Researcher: How does a binder cover a largely helical surface where greasy side chains lie beside charged ones, which are costly to bury without a partner? That is the problem posed by an anti-sigma regulatory factor (a Ser/Thr protein kinase) from Shewanella. The binder is a nanobody, numbered sequentially rather than by an antibody scheme.

The target: MNSIQLNLSQKIWSSKLLCAELEQFLQQNSVRTQQRFKVITCILEALSNVLEHTDSHLEQIVVILHCDQEIITIDLLDNSPYTPIDDQVDCPSPFSLSGRGLWIIQNWMDQMRFQASVAGTHLRLSLLR

The starting nanobody: QVQLVESGGGLVQPGGSLRLSCAASGFSLESEDMIFLGWFRQAPGQGLEAVAAILIYGDIIYYADSVKGRFTISRDNSKNTLYLQMNSLRAEDTAVYYCAARELSPGRRSLPTWYWGQGTLVTVSS

Predicted starting complex, target first:
């Protein structure tokens, strides 16, 4: 049962370095290939969504990945003002130009929850192993 | 303009083969900013499933368990084209197949970070 906090800085923000760190952690925790792919993709999508749609800087975002025998948990915290999201977001088609990131996350994760935090917004994603 | 265009779908009998192509224009599939190139599929009434993908760093190739050993992903850099060779096809492989690419380029674009094709239908039926 392990956790890792991702080092998010401008100099380390590289798809190769971030993906390698995530893959190594998930392999060390014996996460199967399909789930590693889903987790890495959803983390990148959530990060990109925050960077594209909020005033958050990369250094202000915290990503924690926790892995035990039953569940993989991703916690993303940023400084953006919390805006409640409808619990049932319409599932856009893969051809839609917007909303594809949330749709991918909703379809690949078992749970997605947005919450207010002291500093801003907390996104929790969960995938049953 | 960035585009992904799938082709090669069609009707095939169980046990048959098809080769899907995904031609890219407006960007290079070899770009260092690409982190994911792959194929998804969606059967009627079901969610999106990742079928096969190349994670660019580490030269890692992913296959869904349902297609491992039967499908092969590849790319041809000279044609800027991604391929999916599908062998030993089964009825449960019937779906619309989508080519997709994921670019990681923070702060440079107002466009979506995913590029998706419009899909090509594969039907496996007697």
């Amino acid at each position: 049962m392990n956790s890792i906090q991702l080092n998010l800085s401008q100099k380390i923000w590289s798809s190769k370095l971030l993906c390698a760190e995530l893959e190594q952690f998930l392999q060390q925790n014996s996460v199967r290939t399909q789930q590693r792919f889903k987790v890495i993709t959803c983390i990148l999508e959530a990060l990109s969504n925050v960077l594209e749609h909020t005033d958050s800087h990369l250094e202000q975002i915290v990503v924690i990945l926790h892995c035990d025998q039953e569940i993989i948990t991703i916690d993303l915290l940023d400084n953006s003002p919390y805006t409640p999201i409808d619990d049932q977001v319409d599932c856009p088609s893969p051809f839609s130009l917007s909303g594809r990131g949330l749709w991918i996350i909703q379809n690949w994760m078992d749970q997605m929850r947005f919450q207010a935090s002291v500093a801003g917004t907390h996104l929790r994603l969960s995938l049953l192993r | 303009q960035v585009q992904l265009v799938e082709s090669g779908g069609g009707l095939v009998q169980p046990g048959g083969s098809l080769r899907l192509s995904c031609a890219a224009s407006g960007f290079s599939l070899e770009s260092e900013d690409m982190i994911f190139l792959g194929w998804f599929r969606q059967a009627p009434g079901q969610g999106l499933e990742a079928v096969a993908a190349i994670l660019i760093y580490g030269d890692i190739i992913y296959y869904a368990d349902s297609v491992k050993g039967r499908f092969t992903i590849s790319r041809d850099n000279s044609k800027n084209t991604l391929y999916l060779q599908m062998n030993s096809l089964r009825a449960e492989d019937t779906a619309v197949y989508y080519c997709a690419a994921r670019e990681l380029s923070p702060g440079r674009r107002s466009l979506p970070t995913w590029y998706w094709g419009q899909g090509t239908l594969v039907t496996v039926s007697s």

Modeller: All structures and outcomes here are computational predictions about the interface, not measurements. Initially, the binder's F36 in CDR1 and L55 in CDR2 rest on target F37, while R102 and W114 in CDR3 engage target E45.

Researcher: Should I prioritize R102L+L104R+T113R when choosing which binders to make?

Modeller: No, deprioritize it; predicted binding falls. In the binder's CDR3, R102 starts with a salt bridge to target E45 and a contact with L44, L104 touches target S15, and T113 has no steady partner. Leucine cannot keep that salt bridge, which may matter, but the variant has no reliable placement from which to read new contacts.

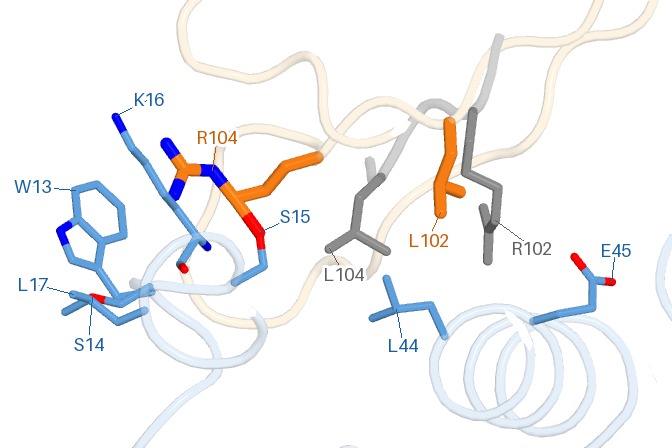
R102L and L104R near target S15, L44 and E45, with old side chains gray, new ones orange and target residues blue. These views use one predicted model apiece and draw its polar contacts as dashes; the discussion ignores those that don't recur across predictions.

Researcher: If R102N+L104R+T113K were made, would binding suffer?

Modeller: Yes, it is predicted to suffer. Asparagine keeps binder position 102 polar but removes the charge that pairs with target E45. Positive charges elsewhere in the loop apparently do not compensate, though the binder's placement is again too uncertain to explain the loss.

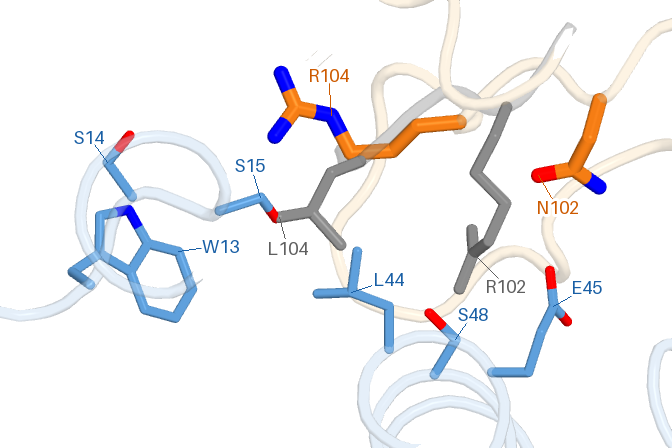
R102N and L104R beside target S15, L44, E45 and S48.

Researcher: Does S28T+F36W+L111G show enhanced affinity over the running best?

Modeller: Yes, predicted affinity is enhanced, and it becomes the running best. In CDR1, F36 touches only target F37, whereas the larger W36 also reaches T41. Binder positions 28 and 111 have no steady contact before or after. The broader ring is a plausible cause, but it is not tested alone, and the binder shifts, bringing its L55 onto target I40 and its I60 onto F37.

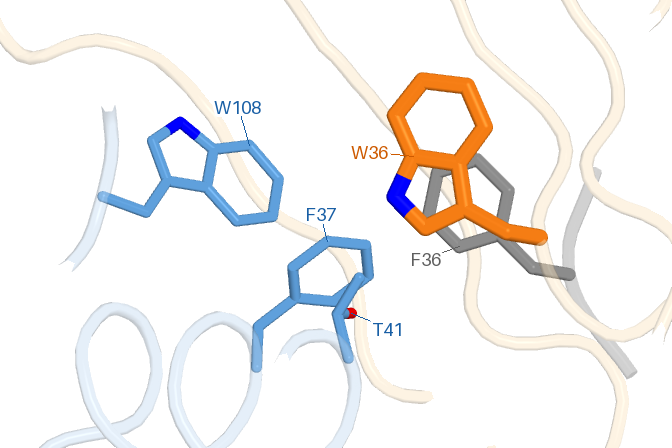
F36W among target F37, T41 and W108.

Researcher: After L55M+I60N+W114N, does the binder bind more or less avidly?

Modeller: Apparently neither; modelled binding looks unchanged, so the running best stays. In CDR2, M55 keeps target F37 but loses I40, and N60 only grazes target E23, where isoleucine covers E23 and F37. In CDR3, N114 exchanges tryptophan's contact with target I104 for a hydrogen bond to E45. That polar gain may offset the lost packing.

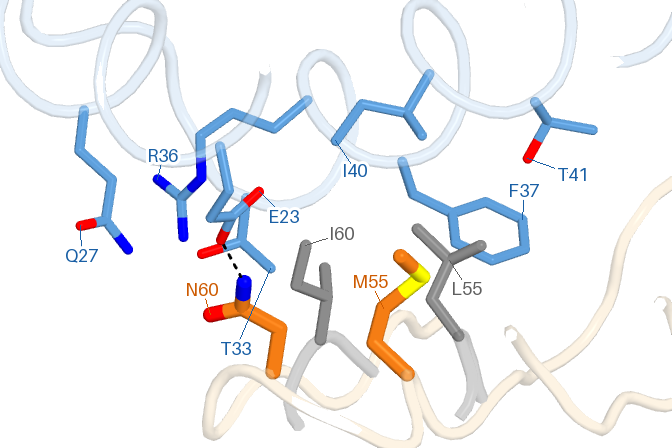
L55M and I60N near target E23, F37 and I40.

Researcher: L55Y+I60S+R102F: keep or toss, binding-wise?

Modeller: Either; computed binding is about the same, and it is not carried forward. Binder positions 55 and 60 lose their contacts, including target F37. F102 lies against target L44, giving up arginine's salt bridge to E45 and hydrogen bond to S48. The binder resettles and its E32 gains a backbone hydrogen bond with target K16, so new contacts may balance the losses.

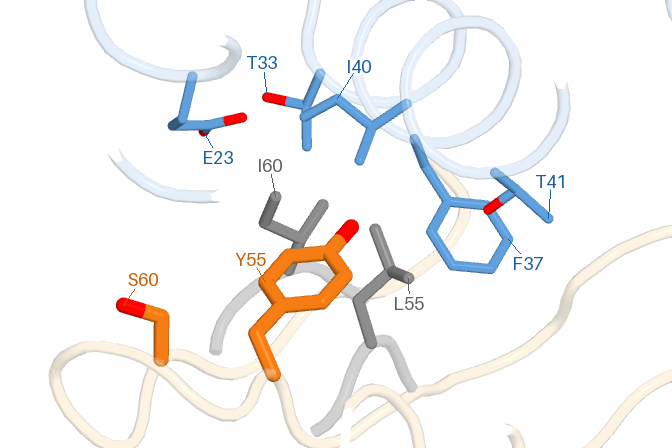
L55Y and I60S with target E23, F37 and I40.

Researcher: Should I prioritize Y57R+I60R+L104F?

Modeller: No, binding is expected to fall. In CDR2, position 57 moves from target K16 to W13, bonding to its backbone, and R60 adds a salt bridge to target E23. In CDR3, position 104 leaves target W13 and S15 for S48, L51 and E52. These contacts look reasonable and do not explain the decline, although binder W36 does lose target F37.

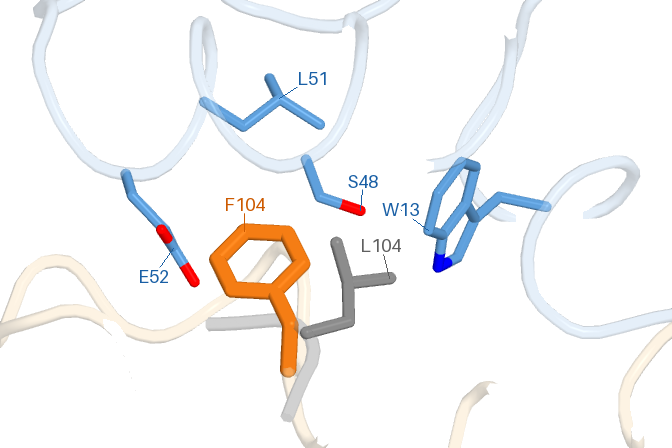
L104F near target W13, S48, L51 and E52, with the old binder laid onto the new pose.

Researcher: Would Y57F+R102L+W114T hurt binding?

Modeller: No, it is predicted to hold steady, leaving the running best in place. Binder position 57 moves from target K16 to C19 and E23. L102 meets target L44 instead of pairing with E45, while T114 leaves target I104 and hydrogen-bonds to E45. That acid keeps a polar partner, which may soften the loss of arginine.

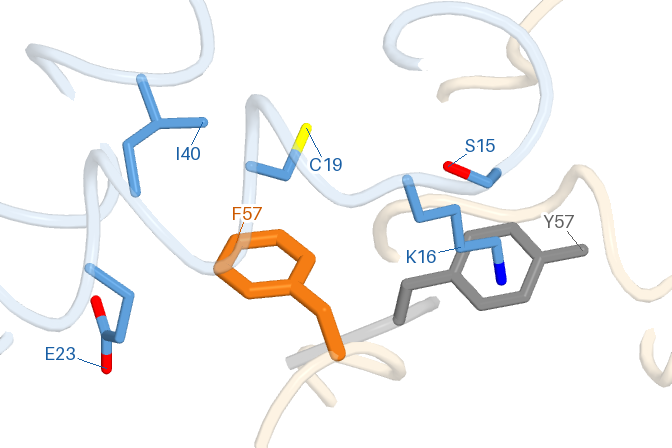
Y57F beside target K16, C19 and E23.

Researcher: Does the L55I+Y62E+R108N variant show enhanced affinity?

Modeller: No, modelled affinity is diminished. The binder's Y62 in CDR2 spans target Q34, F37 and W108; glutamate retains only F37 and sits near the like-charged E23. Binder I55 loses target I40, and N108 in CDR3 loses a faint touch on target L51 and E52. Repulsion and reduced aromatic cover are likely contributors, though this trial cannot separate them.

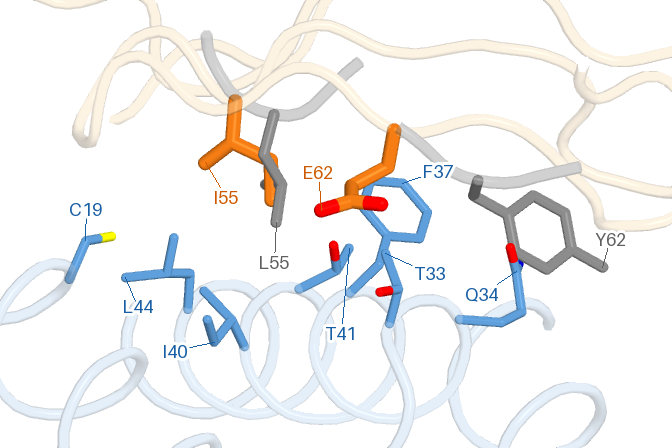
Y62E and L55I near target Q34, F37 and I40.

Researcher: After I60L+L104F+G107P, does it bind more or less avidly?

Modeller: Far more avidly, the prediction says, making this the running best. Binder L60 keeps target F37 and exchanges E23 for I40, a better match for a hydrocarbon. F104 moves from target W13 and S15 onto L44 and E45. P107 loses glycine's slight touch on target L51, but may stiffen CDR3. Meanwhile, binder M34 gains target W13 and L44, and binder W36 hydrogen-bonds to T41. L104F also appears in an earlier losing trial, with different partners, so its value probably depends on its surroundings.

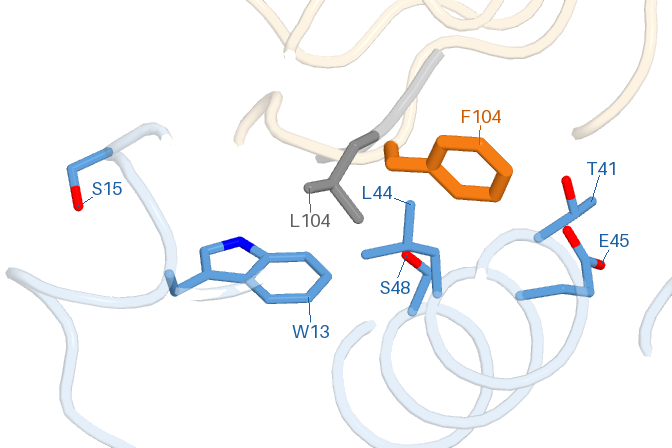
L104F among target W13, S15, L44 and E45.

Researcher: L55F+Y57F+R108P: keep or toss?

Modeller: Toss; predicted binding worsens sharply. In the running best, Y57 hydrogen-bonds to the target backbone at K16, and R108 does so at L51 and T54. F57 still packs but makes no such bond, and P108 has no steady contact. Binder F55 keeps target F37 while exchanging L44 for I40. Losing those backbone anchors may be why the binder shifts.

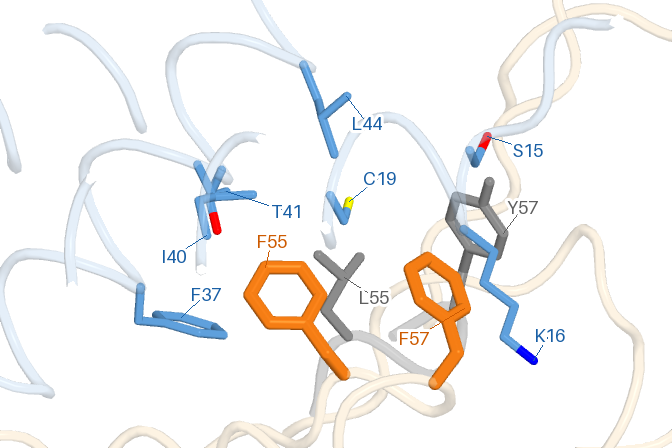
Y57F and L55F with target K16, C19, F37, I40 and L44.

Researcher: Should I put I54V+F104M+T113L high on the list to make?

Modeller: No, computed binding falls a long way. Binder M104 touches target S15, abandoning phenylalanine's place on L44 and E45. The other mutations alter only marginal contacts: V54 in CDR2 no longer brushes target F37, and L113 grazes target S48 instead of E52 and G101. A flexible chain may substitute poorly for the flat ring, and binder M34 also loses target W13 and L44.

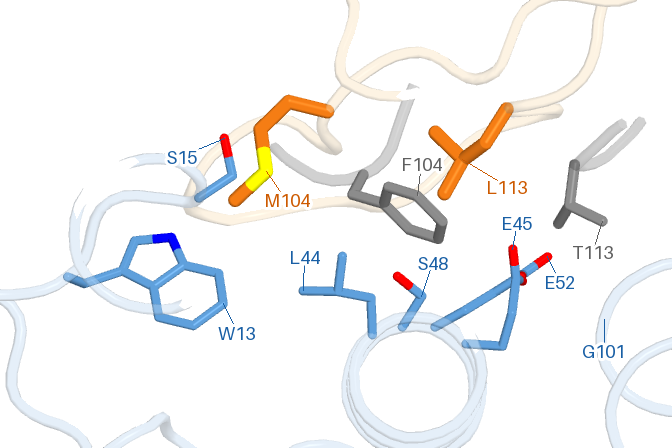
F104M and T113L near target S15, L44, E45 and S48.

Researcher: If R102F+F104R+R108P were made, would binding suffer?

Modeller: Yes, severely, according to the prediction. Binder F102 lies on target L44 and E45 but cannot replace arginine's salt bridges to E45 and E52. R104 turns away to target W13 and S14, and P108 loses the bonds to the target backbone. An aromatic ring still covers L44, so that alone seems insufficient to hold CDR3.

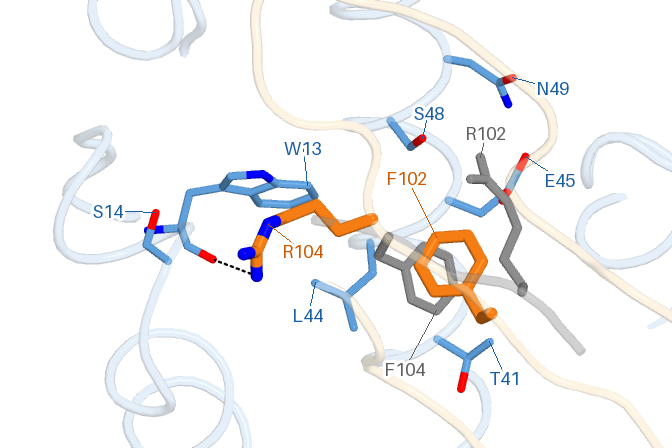
F104R and R102F beside target W13, S14, L44 and E45.

Researcher: Does Y57W+I61W+Y62S show enhanced affinity over the running best?

Modeller: No, predicted affinity is greatly diminished. Within CDR2, W57 keeps target K16 and C19 but loses S15 and the backbone hydrogen bond. W61, like isoleucine, only skims the surface. S62 hydrogen-bonds to target Q34 and touches F37, but gives up K38 and W108. Extra bulk nearby seems unable to replace what the two tyrosines supply.

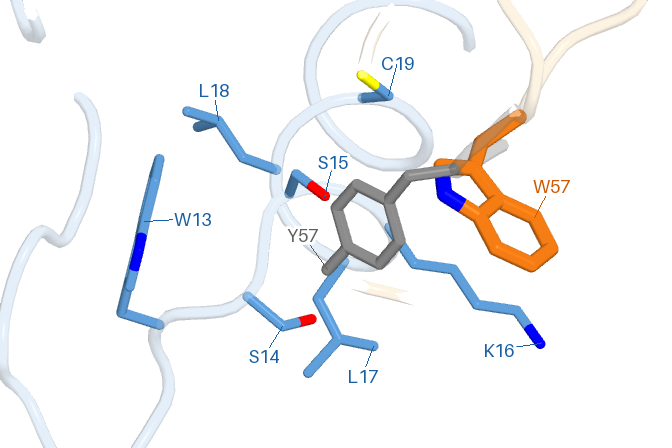
Y57W near target S15, K16 and C19.

Researcher: After Y57F+P107S+T113R, is binding more or less avid?

Modeller: Less avid, as modelled. Binder R113 turns a glancing contact with target E52 into a salt bridge, and position 107 still has no steady partner. However, F57 loses target S15 and the bond to K16's backbone, while binder M34 loses its packing and W36 its bond to target T41. The new charge pair apparently cannot repay these losses.

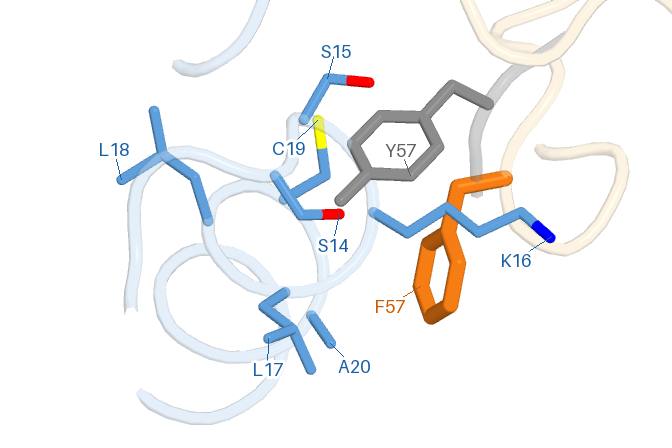
Y57F alongside target S15, K16, C19 and A20.

Researcher: F104R+T113R+W114T: keep or toss?

Modeller: Toss; expected binding is much worse. Binder R104 leaves target L44 and E45 for W13, and R113 finds no steady partner this time. T114 loses tryptophan's hydrogen bond to target E45 and its packing against W103 and I104. Adding positive charge near an acidic patch seems a poor exchange for two well-seated rings.

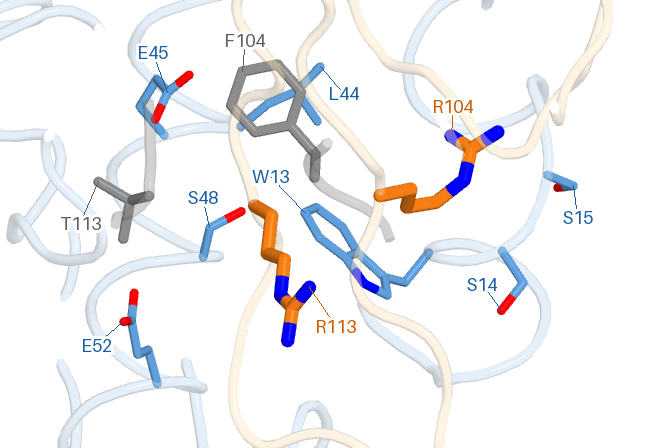
F104R and T113R with target W13, L44, E45 and E52.

Researcher: Should I prioritize Y57F+T113R+W114T?

Modeller: No, predicted binding drops steeply. Binder T114 preserves the hydrogen bond to target E45 but not the contacts with W103 and I104. F57 gains target A20 while losing S15 and the backbone bond, and R113 merely brushes target E52. Y57F and W114T are tolerated in an earlier combination, which suggests that the present interface relies more on the original side chains.

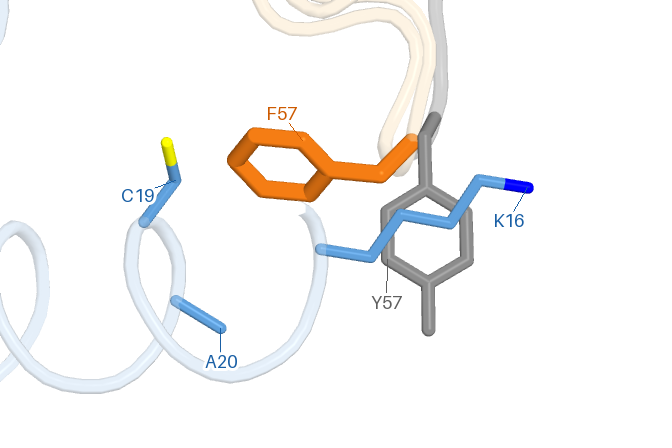
Y57F near target K16, C19 and A20, with the old binder laid onto the new pose.

Researcher: Would binding suffer with L55I+G58T+Y62P?

Modeller: Yes, it is predicted to suffer heavily. In CDR2, T58 gains target E23 where glycine has no steady contact, but I55 loses target L44, and P62 keeps F37 without Q34, K38 or W108. Removing glycine and introducing proline both restrict the backbone, so altered loop shape may compound the lost packing.

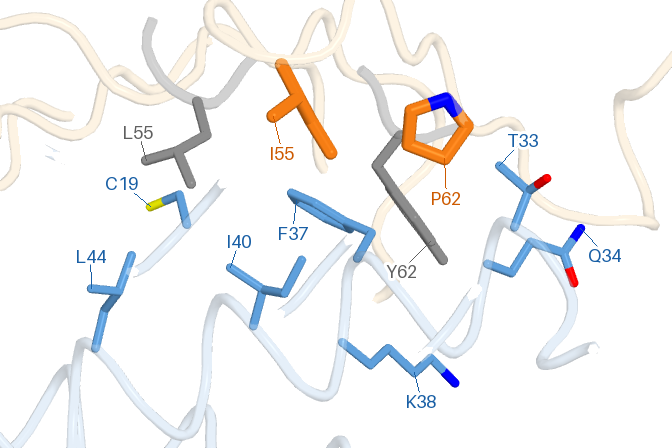
Y62P and L55I among target Q34, F37, K38 and L44.

Researcher: Which design comes out best overall?

Modeller: The one carrying S28T+F36W+L111G and I60L+L104F+G107P. Its predicted binding is far better than the starting design's, and its interface is modelled with confidence.

Its sequence: QVQLVESGGGLVQPGGSLRLSCAASGFTLESEDMIWLGWFRQAPGQGLEAVAAILIYGDLIYYADSVKGRFTISRDNSKNTLYLQMNSLRAEDTAVYYCAAREFSPPRRSGPTWYWGQGTLVTVSS

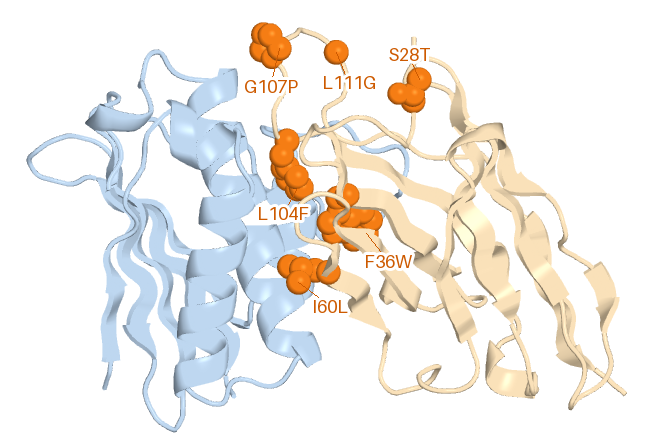
The final complex, with the target pale blue, the binder pale orange and side chains that differ from the start as orange spheres.

Researcher: What does this target want from a binder?

Modeller: The predictions favor a hydrophobic centre with well-placed polar anchors, though the grouped mutations make each residue's role an inference. Around target F37, they favor binder tryptophan at 36, which also hydrogen-bonds to T41, leucines at 55 and 60, and tyrosine at 62. Target L44 is covered by binder M34 and an aromatic ring at 104.

For the polar groups, they favor binder arginine at 102 against target E45 and E52, and tryptophan at 114, which bonds to E45 while covering target W103 and I104. Tyrosine at binder position 57 and arginine at 108 grip the target backbone.

They argue against an acid at binder position 62, shrinking that side chain, or trading seated rings and backbone bonds for extra charge. They also favor preserving the overall fit: every variant of the best design shifts the binder, pulls its M34 off target W13 and L44, and is predicted to bind less well.